# Fitting a minibinder to an Arthrobacter monooxygenase

How can a small helical protein grip a surface that mixes nonpolar and charged groups? This site on an Arthrobacter monooxygenase is mostly helical, with alanine, proline, phenylalanine and leucine lying among glutamates, a serine and an arginine. A binder has to cover the nonpolar parts while accommodating their polar neighbors.

Target sequence: MLNLVIFDFPFEGPFGAEMATAFAPLAAEIDKQPGLIWKVWTEKPGEKAAGGVYLFADAAAADDFIELHSARLESLGVKGVAINQHEVNEPLTAITNASLSRD

Starting binder, 85 residues: NNYNSEEEKKQVEKLRKILKELIERYKKEGKDEKYIKSLEFILEKLEKGEKKISAIFLFMVLKVSAPDEKMLKEAKEIYEFFKNN

The predicted pose of the binder on its target:
């Protein structure tokens, strides 16, 4: 069953194009994460927050990533990480035209 | 603790050396340009005096792409120095 994961955390920057340049190597590594279908990178520059919305093929893949990525963020000094994990209503999501498969 | 200005200078020199060496190496190896651009951005931050954030970002890049264990270990030690100081 598809699992959606939301990370949200305080983040001092950079944002936008600078964030994209600095974090492109991490994005390339995340793209290789087992079971990842896609990630939307999110940010709130005015509120000094960043995060991501991830779609995983199943709960096990989501759980593995949550453990790995939480440890990664902790090692980089990020505090106050909020994580939400939900199952996906696939029939309704298909009507609203979201991609639920890789490629 | 801000008690080792000379030690800080040593760590900045190590950081600069790793960044320049890695950029040159990745260019010669034809590594994906996104890694090179990230490292060049980090070097630019370092040259503007942003020591701590440069150490954090280099460590992050090397965690996902390190060419050898020695370089990753050195980057981690530099990161830990600035994280604790």
């Amino acid at each position: 069953m598809l699992n959606l994961v939301i990370f949200d955390f305080p983040f001092e920057g950079p944002f936008g194009a600078e964030m994209a340049t600095a974090f492109a190597p991490l994005a390339a590594e995340i793209d290789k994460q087992p079971g990842l279908i896609w990630k939307v990178w999110t940010e709130k520059p005015g509120e000094k927050a960043a995060g991501g919305v991830y779609l995983f093929a199943d709960a096990a893949a989501a759980d593995d990533f949550i453990e790995l990525h939480s440890a990664r963020l902790e090692s980089l000094g990020v505090k106050g990480v909020a994580i939400n994990q939900h199952e996906v209503n696939e029939p309704l999501t298909a009507i609203t035209n979201a991609s639920l498969s890789r490629d | 603790n801000n008690y080792n200005s000379e030690e800080e200078k040593k760590q900045v020199e190590k950081l600069r050396k790793i960044l320049k060496e890695l950029i040159e190496r990745y260019k010669k190896e034809g590594k994906d340009e996104k890694y090179i651009k990230s490292l060049e951005f980090i070097l630019e931050k370092l040259e503007k005096g942003e020591k701590k954030i440069s150490a954090i970002f280099l460590f992050m890049v090397l965690k996902v792409s390190a060419p050898d264990e020695k370089m990753l270990k050195e980057a981690k030690e530099i990161y830990e120095f600035f994280k604790n100081n």

All structures here are computed, and the effects on binding are estimates that no experiment has checked. Each step makes one mutation in the template, the best design up to that point, and compares the two.

## Step 1

Q: Phe57, in the binder's third helix, rests against the target's Pro14, Ala22 and Phe23. What follows from mutating Phe57 to Leu?

A: The variant ranks better and becomes the template. Leucine keeps the contacts with Ala22 and Phe23 and gives up Pro14. A smaller aliphatic side chain may settle more comfortably here than a rigid ring.

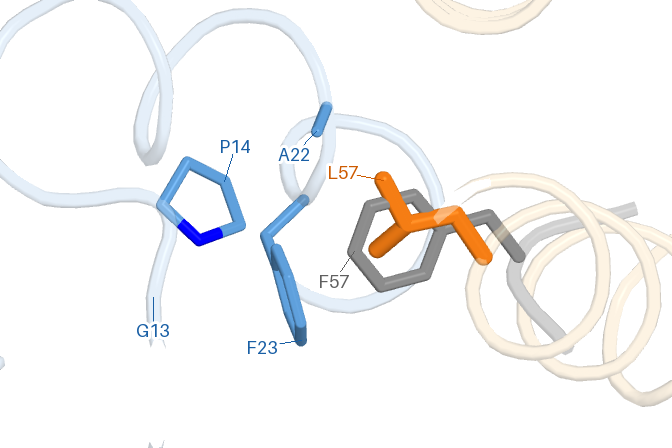
Phe57 to Leu beside target Gly13, Pro14, Ala22 and Phe23, with the old side chain gray, the new one orange and the target's residues blue. Here and below, any dashes link polar atoms that lie close in one sampled model; the text goes by what most predictions agree on, which may be fewer bonds.

## Step 2

Q: In the same binder helix, Phe59 touches the target's Leu76. How does Phe59 to Tyr compare?

A: The mutation is predicted to be neutral, so the template keeps phenylalanine. Tyrosine touches Leu76 too, and its added hydroxyl finds no hydrogen-bond partner on the target.

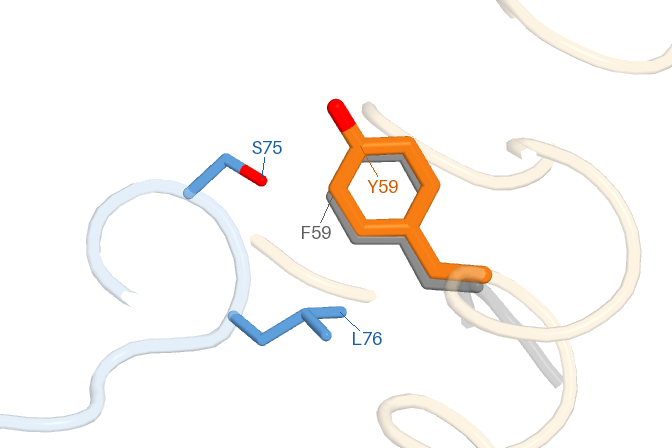
Phe59 to Tyr, with target Ser75 and Leu76.

## Step 3

Q: Lys34, in the binder's second helix, lies against the target's Ala24. What is the effect of Lys34 to Ile?

A: It scores above the template and is carried forward. Isoleucine meets the same alanine, so no new partner accounts for the gain. A compact nonpolar group plausibly suits alanine's methyl better than a flexible, charged chain does.

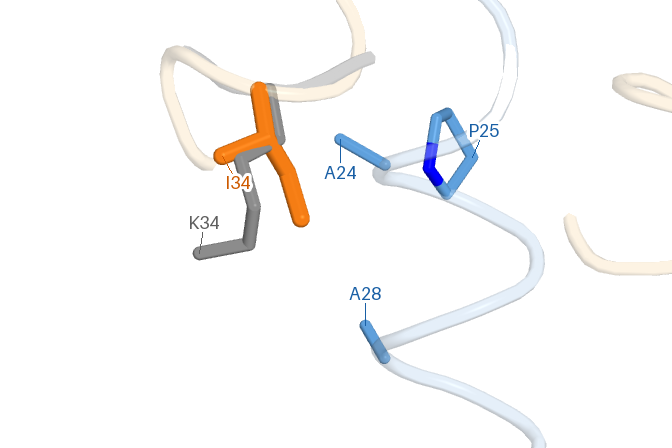
Lys34 to Ile, near target Ala24, Pro25 and Ala28.

## Step 4

Q: With Ile34 in place, the binder's Phe59 still contacts target Leu76. What does Phe59 to Tyr do in this setting?

A: The two designs rank about level, and the template stands. Either ring reaches Leu76, which suggests that their shared aromatic portion makes the contact.

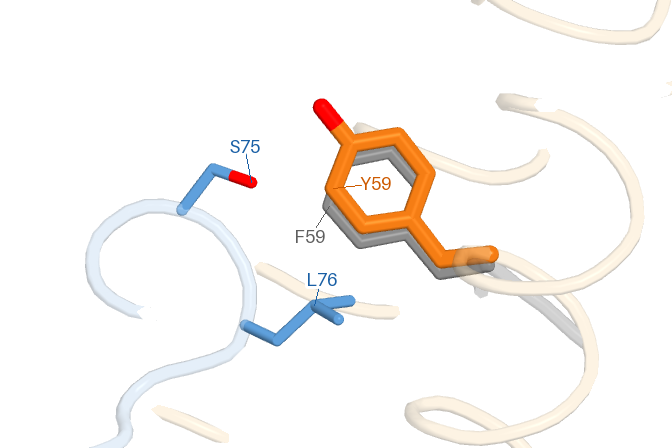
Phe59 to Tyr, shown against target Ser75 and Leu76.

## Step 5

Q: Phe41, in the binder's second helix, spans the target's Glu18, Thr21 and Ala22. How does Phe41 to Val fare?

A: It ranks far worse and is dropped. Valine touches the same three residues, but the interface rearranges. The binder's Ile34, Lys45 and Ile56 pick up target Pro25, Pro14 and Phe9, respectively, while its Leu57, Met60 and Val61 lose Ala22, Leu76 and Pro25. The broad ring may be needed to seat the binder.

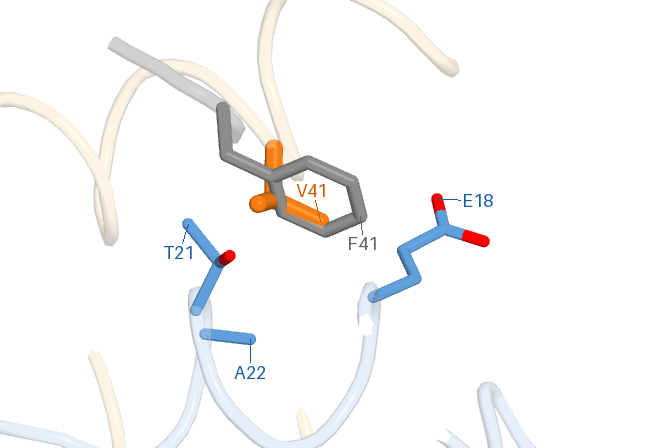
Phe41 to Val, with target Glu18, Thr21 and Ala22.

## Step 6

Q: Ser38, also in the binder's second helix, hydrogen-bonds to the backbone of target Ala22 and nestles against Ala22 and Pro25. What happens with Ser38 to Ile?

A: The mutation is predicted to be strongly deleterious, and serine stays. The variant has no reliably modeled binding position, so its contacts are unknown. Isoleucine lacks the hydroxyl and probably needs more room than this spot offers.

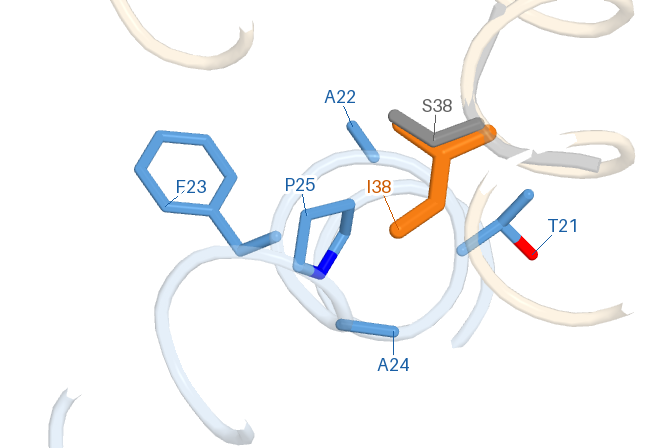
Ser38 to Ile, laid onto the template's pose, with target Thr21 through Pro25.

## Step 7

Q: The binder's Phe41 covers target Glu18, Thr21 and Ala22. Where does Phe41 to Arg rank?

A: It scores far below the template and is discarded. No trustworthy arrangement of the complex emerges. Arginine could in principle pair with Glu18, but a flexible, charged chain is probably a poor replacement for the ring's nonpolar face.

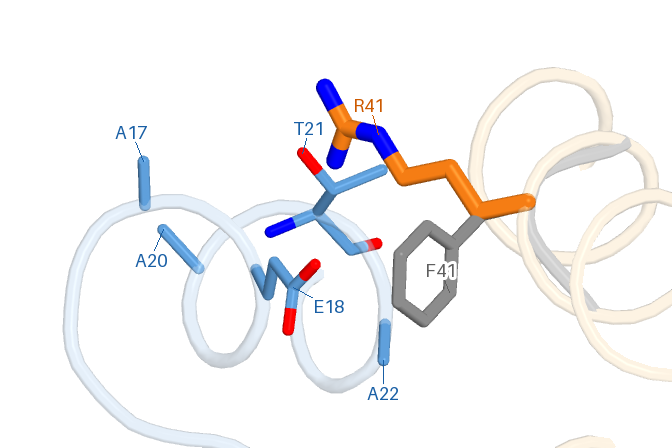
Phe41 to Arg, overlaid on the template's pose, near target Glu18, Thr21 and Ala22.

## Step 8

Q: What about Phe41 to Met, which puts a flexible, nonpolar binder side chain where the ring meets target Glu18, Thr21 and Ala22?

A: This variant ranks far worse, so phenylalanine remains. Methionine reaches all three partners, and the binder gains contacts from Leu57 to target Pro14 and from Met60 to target Leu26 and Arg72. However, its Ser38 loses the hydrogen bond to Ala22, and its Val61 and Val64 lose target Pro25 and Glu29, respectively. Together, the three replacements suggest that the ring's shape matters as well as its hydrophobicity.

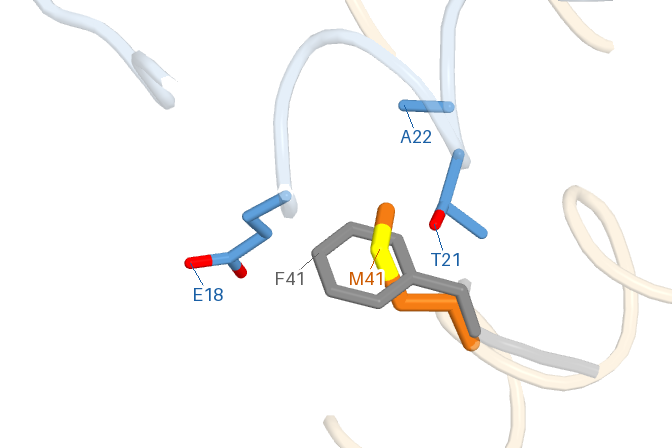
Phe41 to Met, beside target Glu18, Thr21 and Ala22.

## Step 9

Q: Ile56, in the binder's third helix, only grazes the target's Leu76. What comes of Ile56 to Met?

A: The mutation is predicted to be beneficial and joins the template. Methionine makes fuller contact with Leu76, probably because its unbranched chain reaches farther. The binder's Phe59 now also meets target Ser75, and its Lys63 meets target Arg72. The gain comes even though binder Tyr79 loses hydrogen bonds to the target backbone at Ser75 and Gly77.

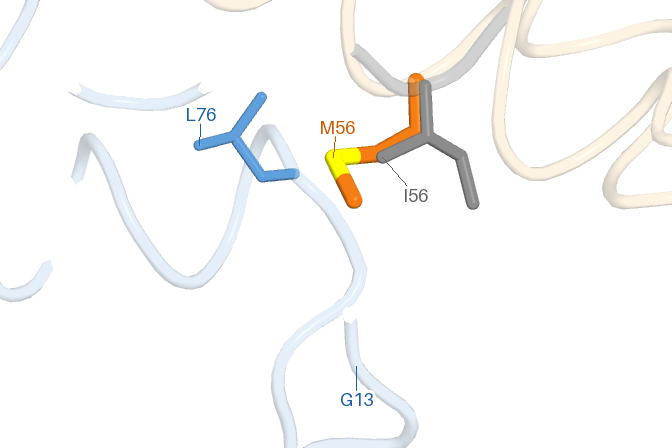
Ile56 to Met, with target Gly13 and Leu76.

## Step 10

Q: The binder's Phe59 now lies against both Ser75 and Leu76 of the target. How does Phe59 to Tyr score here?

A: It scores about even with the template and is not adopted. Tyrosine keeps both contacts, while binder Lys63 slips away from target Arg72. The hydroxyl has shown no benefit in three backgrounds.

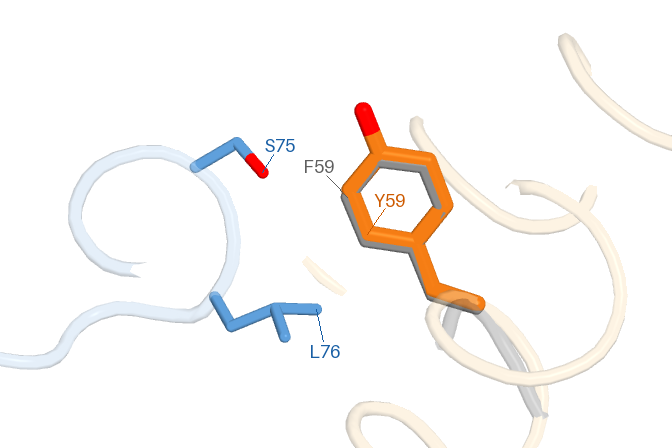
Phe59 to Tyr, next to target Ser75 and Leu76.

## Step 11

Q: Lys63, in the binder's third helix, lies along target Arg72 and hydrogen-bonds to target Ser75. What results from Lys63 to Gly?

A: The variant scores far below the template, and lysine is retained. Glycine makes no lasting contact with the target. Since the Arg72 contact disappeared at no evident cost in step 10, the likelier causes are the lost hydrogen bond and glycine's tendency to destabilize helices. This mutation cannot separate the two.

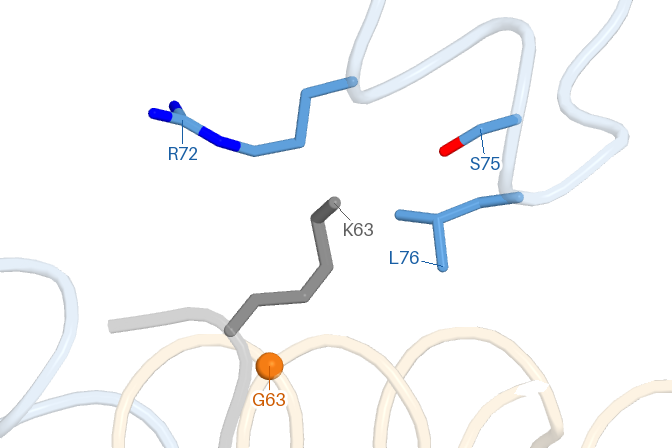
Lys63 to Gly, with target Arg72, Ser75 and Leu76.

## Step 12

Q: Tyr35, in the binder's second helix, sits against the target's Pro25. How does Tyr35 to Met compare?

A: It is predicted to be strongly deleterious and is set aside. Methionine still touches Pro25, and binder Ile34 now does too, but binder Ser38 no longer packs against target Ala22. Aromatic rings often stack well on proline, and a flexible chain may not give the same support.

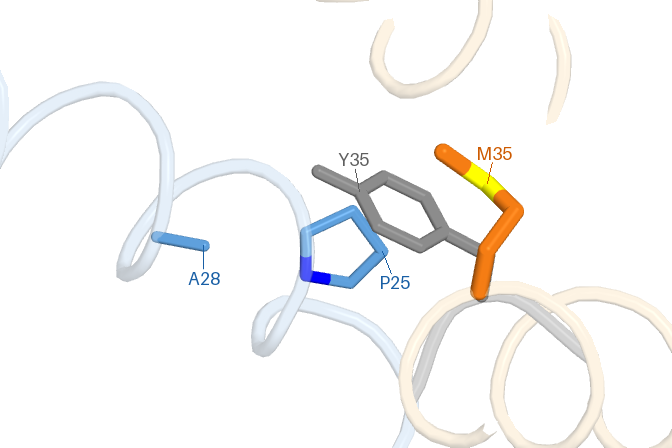
Tyr35 to Met, near target Pro25 and Ala28.

## Step 13

Q: Tyr79, in the binder's fourth helix, touches target Leu76 and hydrogen-bonds to its backbone. What does Tyr79 to Leu do?

A: The predicted effect is neutral, leaving the template unchanged. Leucine keeps the nonpolar contact without the hydrogen bond. Binder Met56 gains target Phe11 and Phe23, binder Met60 gains target Leu26, and binder Lys63 loses target Arg72. Either the hydrogen bond contributes little or the added packing makes up for it.

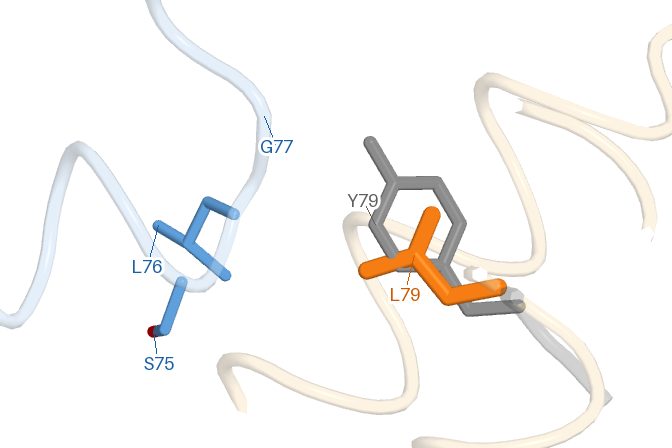
Tyr79 to Leu, with target Ser75, Leu76 and Gly77.

## Step 14

Q: Val64, in the binder's third helix, contacts the target's Pro25, Leu26 and Glu29. What is the outcome of Val64 to Glu?

A: It ranks far worse, and valine stays. Glutamate touches Leu26 and Glu29 and forms a salt bridge with target Arg72, while binder Met60 gains Leu26. But the new residue loses Pro25 and brings its negative charge close to Glu29. Repulsion and poorer nonpolar packing probably outweigh the salt bridge.

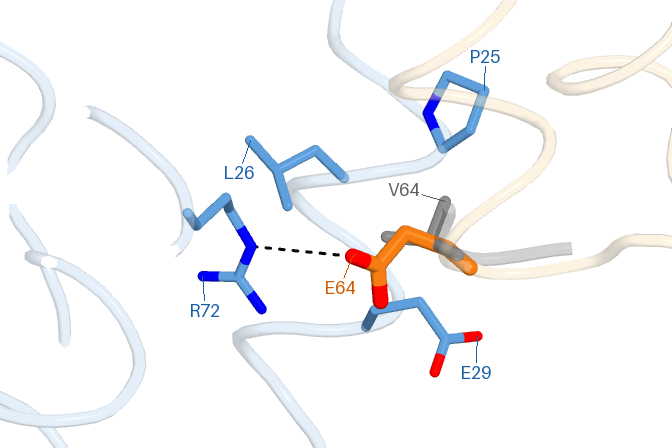
Val64 to Glu, among target Pro25, Leu26, Glu29 and Arg72.

## Step 15

Q: Met60, in the binder's third helix, bridges the target's Phe23 and Leu76. How does Met60 to Leu fare?

A: The variant scores below the template and is not kept. Leucine retains both partners and adds target Leu26, so the contacts alone do not explain the decline. Its branched shape may fit less easily than methionine's pliable chain.

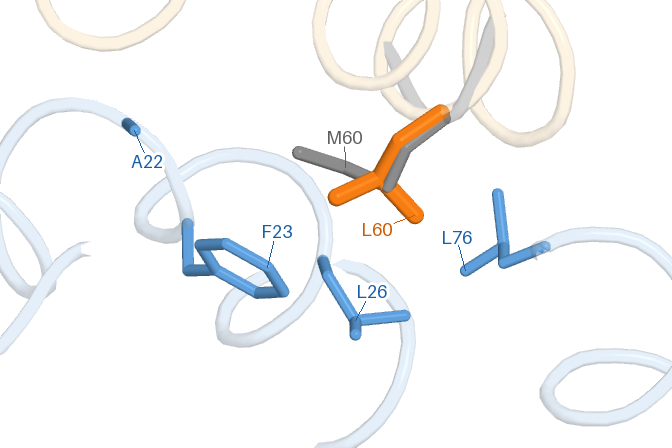
Met60 to Leu, with target Ala22, Phe23, Leu26 and Leu76.

## Step 16

Q: The binder's Val64 sits against target Pro25, Leu26 and Glu29. What follows from Val64 to Phe?

A: It ranks worse, so the template holds. The ring touches Leu26, Glu29 and target Arg72 but, like glutamate, misses Pro25. Binder Phe59 also loses target Ser75 and Leu76, and binder Lys63 loses Arg72. The extra bulk may nudge this helix away from the target.

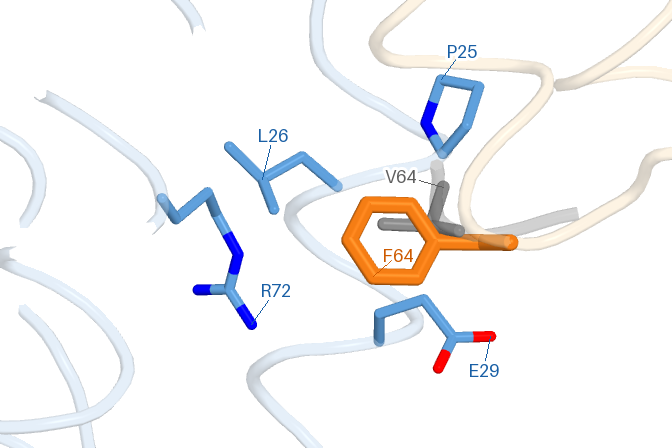
Val64 to Phe, beside target Pro25, Leu26, Glu29 and Arg72.

## Step 17

Q: The binder's Ser38 touches target Ala22 and Pro25 and hydrogen-bonds to the Ala22 backbone. What is the effect of Ser38 to Phe?

A: The mutation is predicted to be strongly deleterious and is rejected. As with isoleucine, the binder cannot be placed on the target with confidence. Both replacements add bulk and remove the hydroxyl, so crowding, the lost hydrogen bond or both could be responsible.

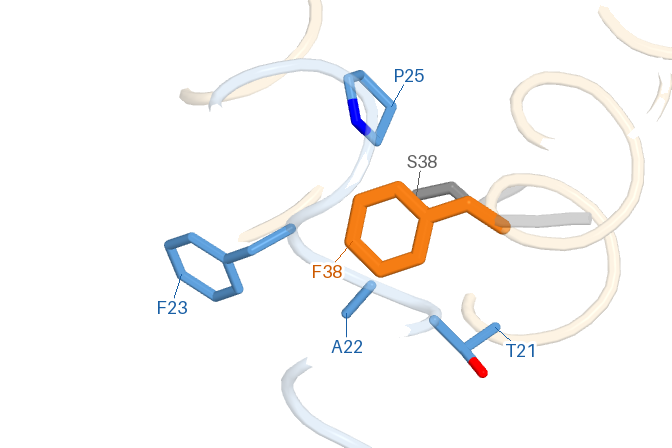
Ser38 to Phe, laid onto the template's pose, with target Thr21, Ala22, Phe23 and Pro25.

## The resulting design

The best design overall is the template from step 9, which carries Phe57 to Leu, Lys34 to Ile and Ile56 to Met. It ranks far better than the starting binder, and its interface is predicted with confidence.

Final binder: NNYNSEEEKKQVEKLRKILKELIERYKKEGKDEIYIKSLEFILEKLEKGEKKISAMLLFMVLKVSAPDEKMLKEAKEIYEFFKNN

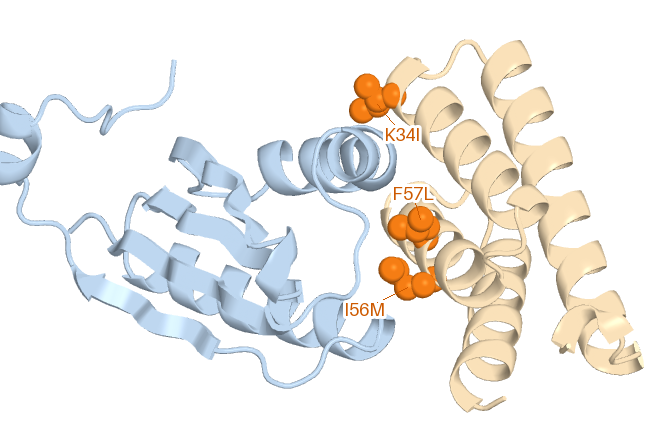
The whole final complex, with the target pale blue, the binder pale orange and the side chains that differ from the start as orange spheres.

## What this target wants from a binder

The predictions favor close nonpolar packing from the binder's second and third helices. In the second, they favor aromatic rings at position 41, over target Glu18, Thr21 and Ala22, and at 35, against target Pro25. Between them belongs a small hydrogen-bond donor, Ser38, reaching the Ala22 backbone. Isoleucine is preferred to lysine at 34, beside target Ala24. Binder Lys45 also forms a modeled salt bridge with target Glu18, though no mutation tests its worth.

In the third helix, the predictions favor leucine at 57 against target Ala22 and Phe23, methionines at 56 and 60 against Leu76, Lys63 hydrogen-bonding to Ser75, and a compact valine at 64 against Pro25 and Leu26. The binder has more latitude at 59, which accepts phenylalanine or tyrosine, and at 79 in the fourth helix, which accepts tyrosine or leucine.

The predictions argue against bulky nonpolar residues at 38, giving up the rings at 35 or 41, leucine at 60, glycine at 63, and a large ring or negative charge at 64. An added contact or salt bridge does not by itself earn a better rank, and the fit of the neighboring side chains appears to matter as well.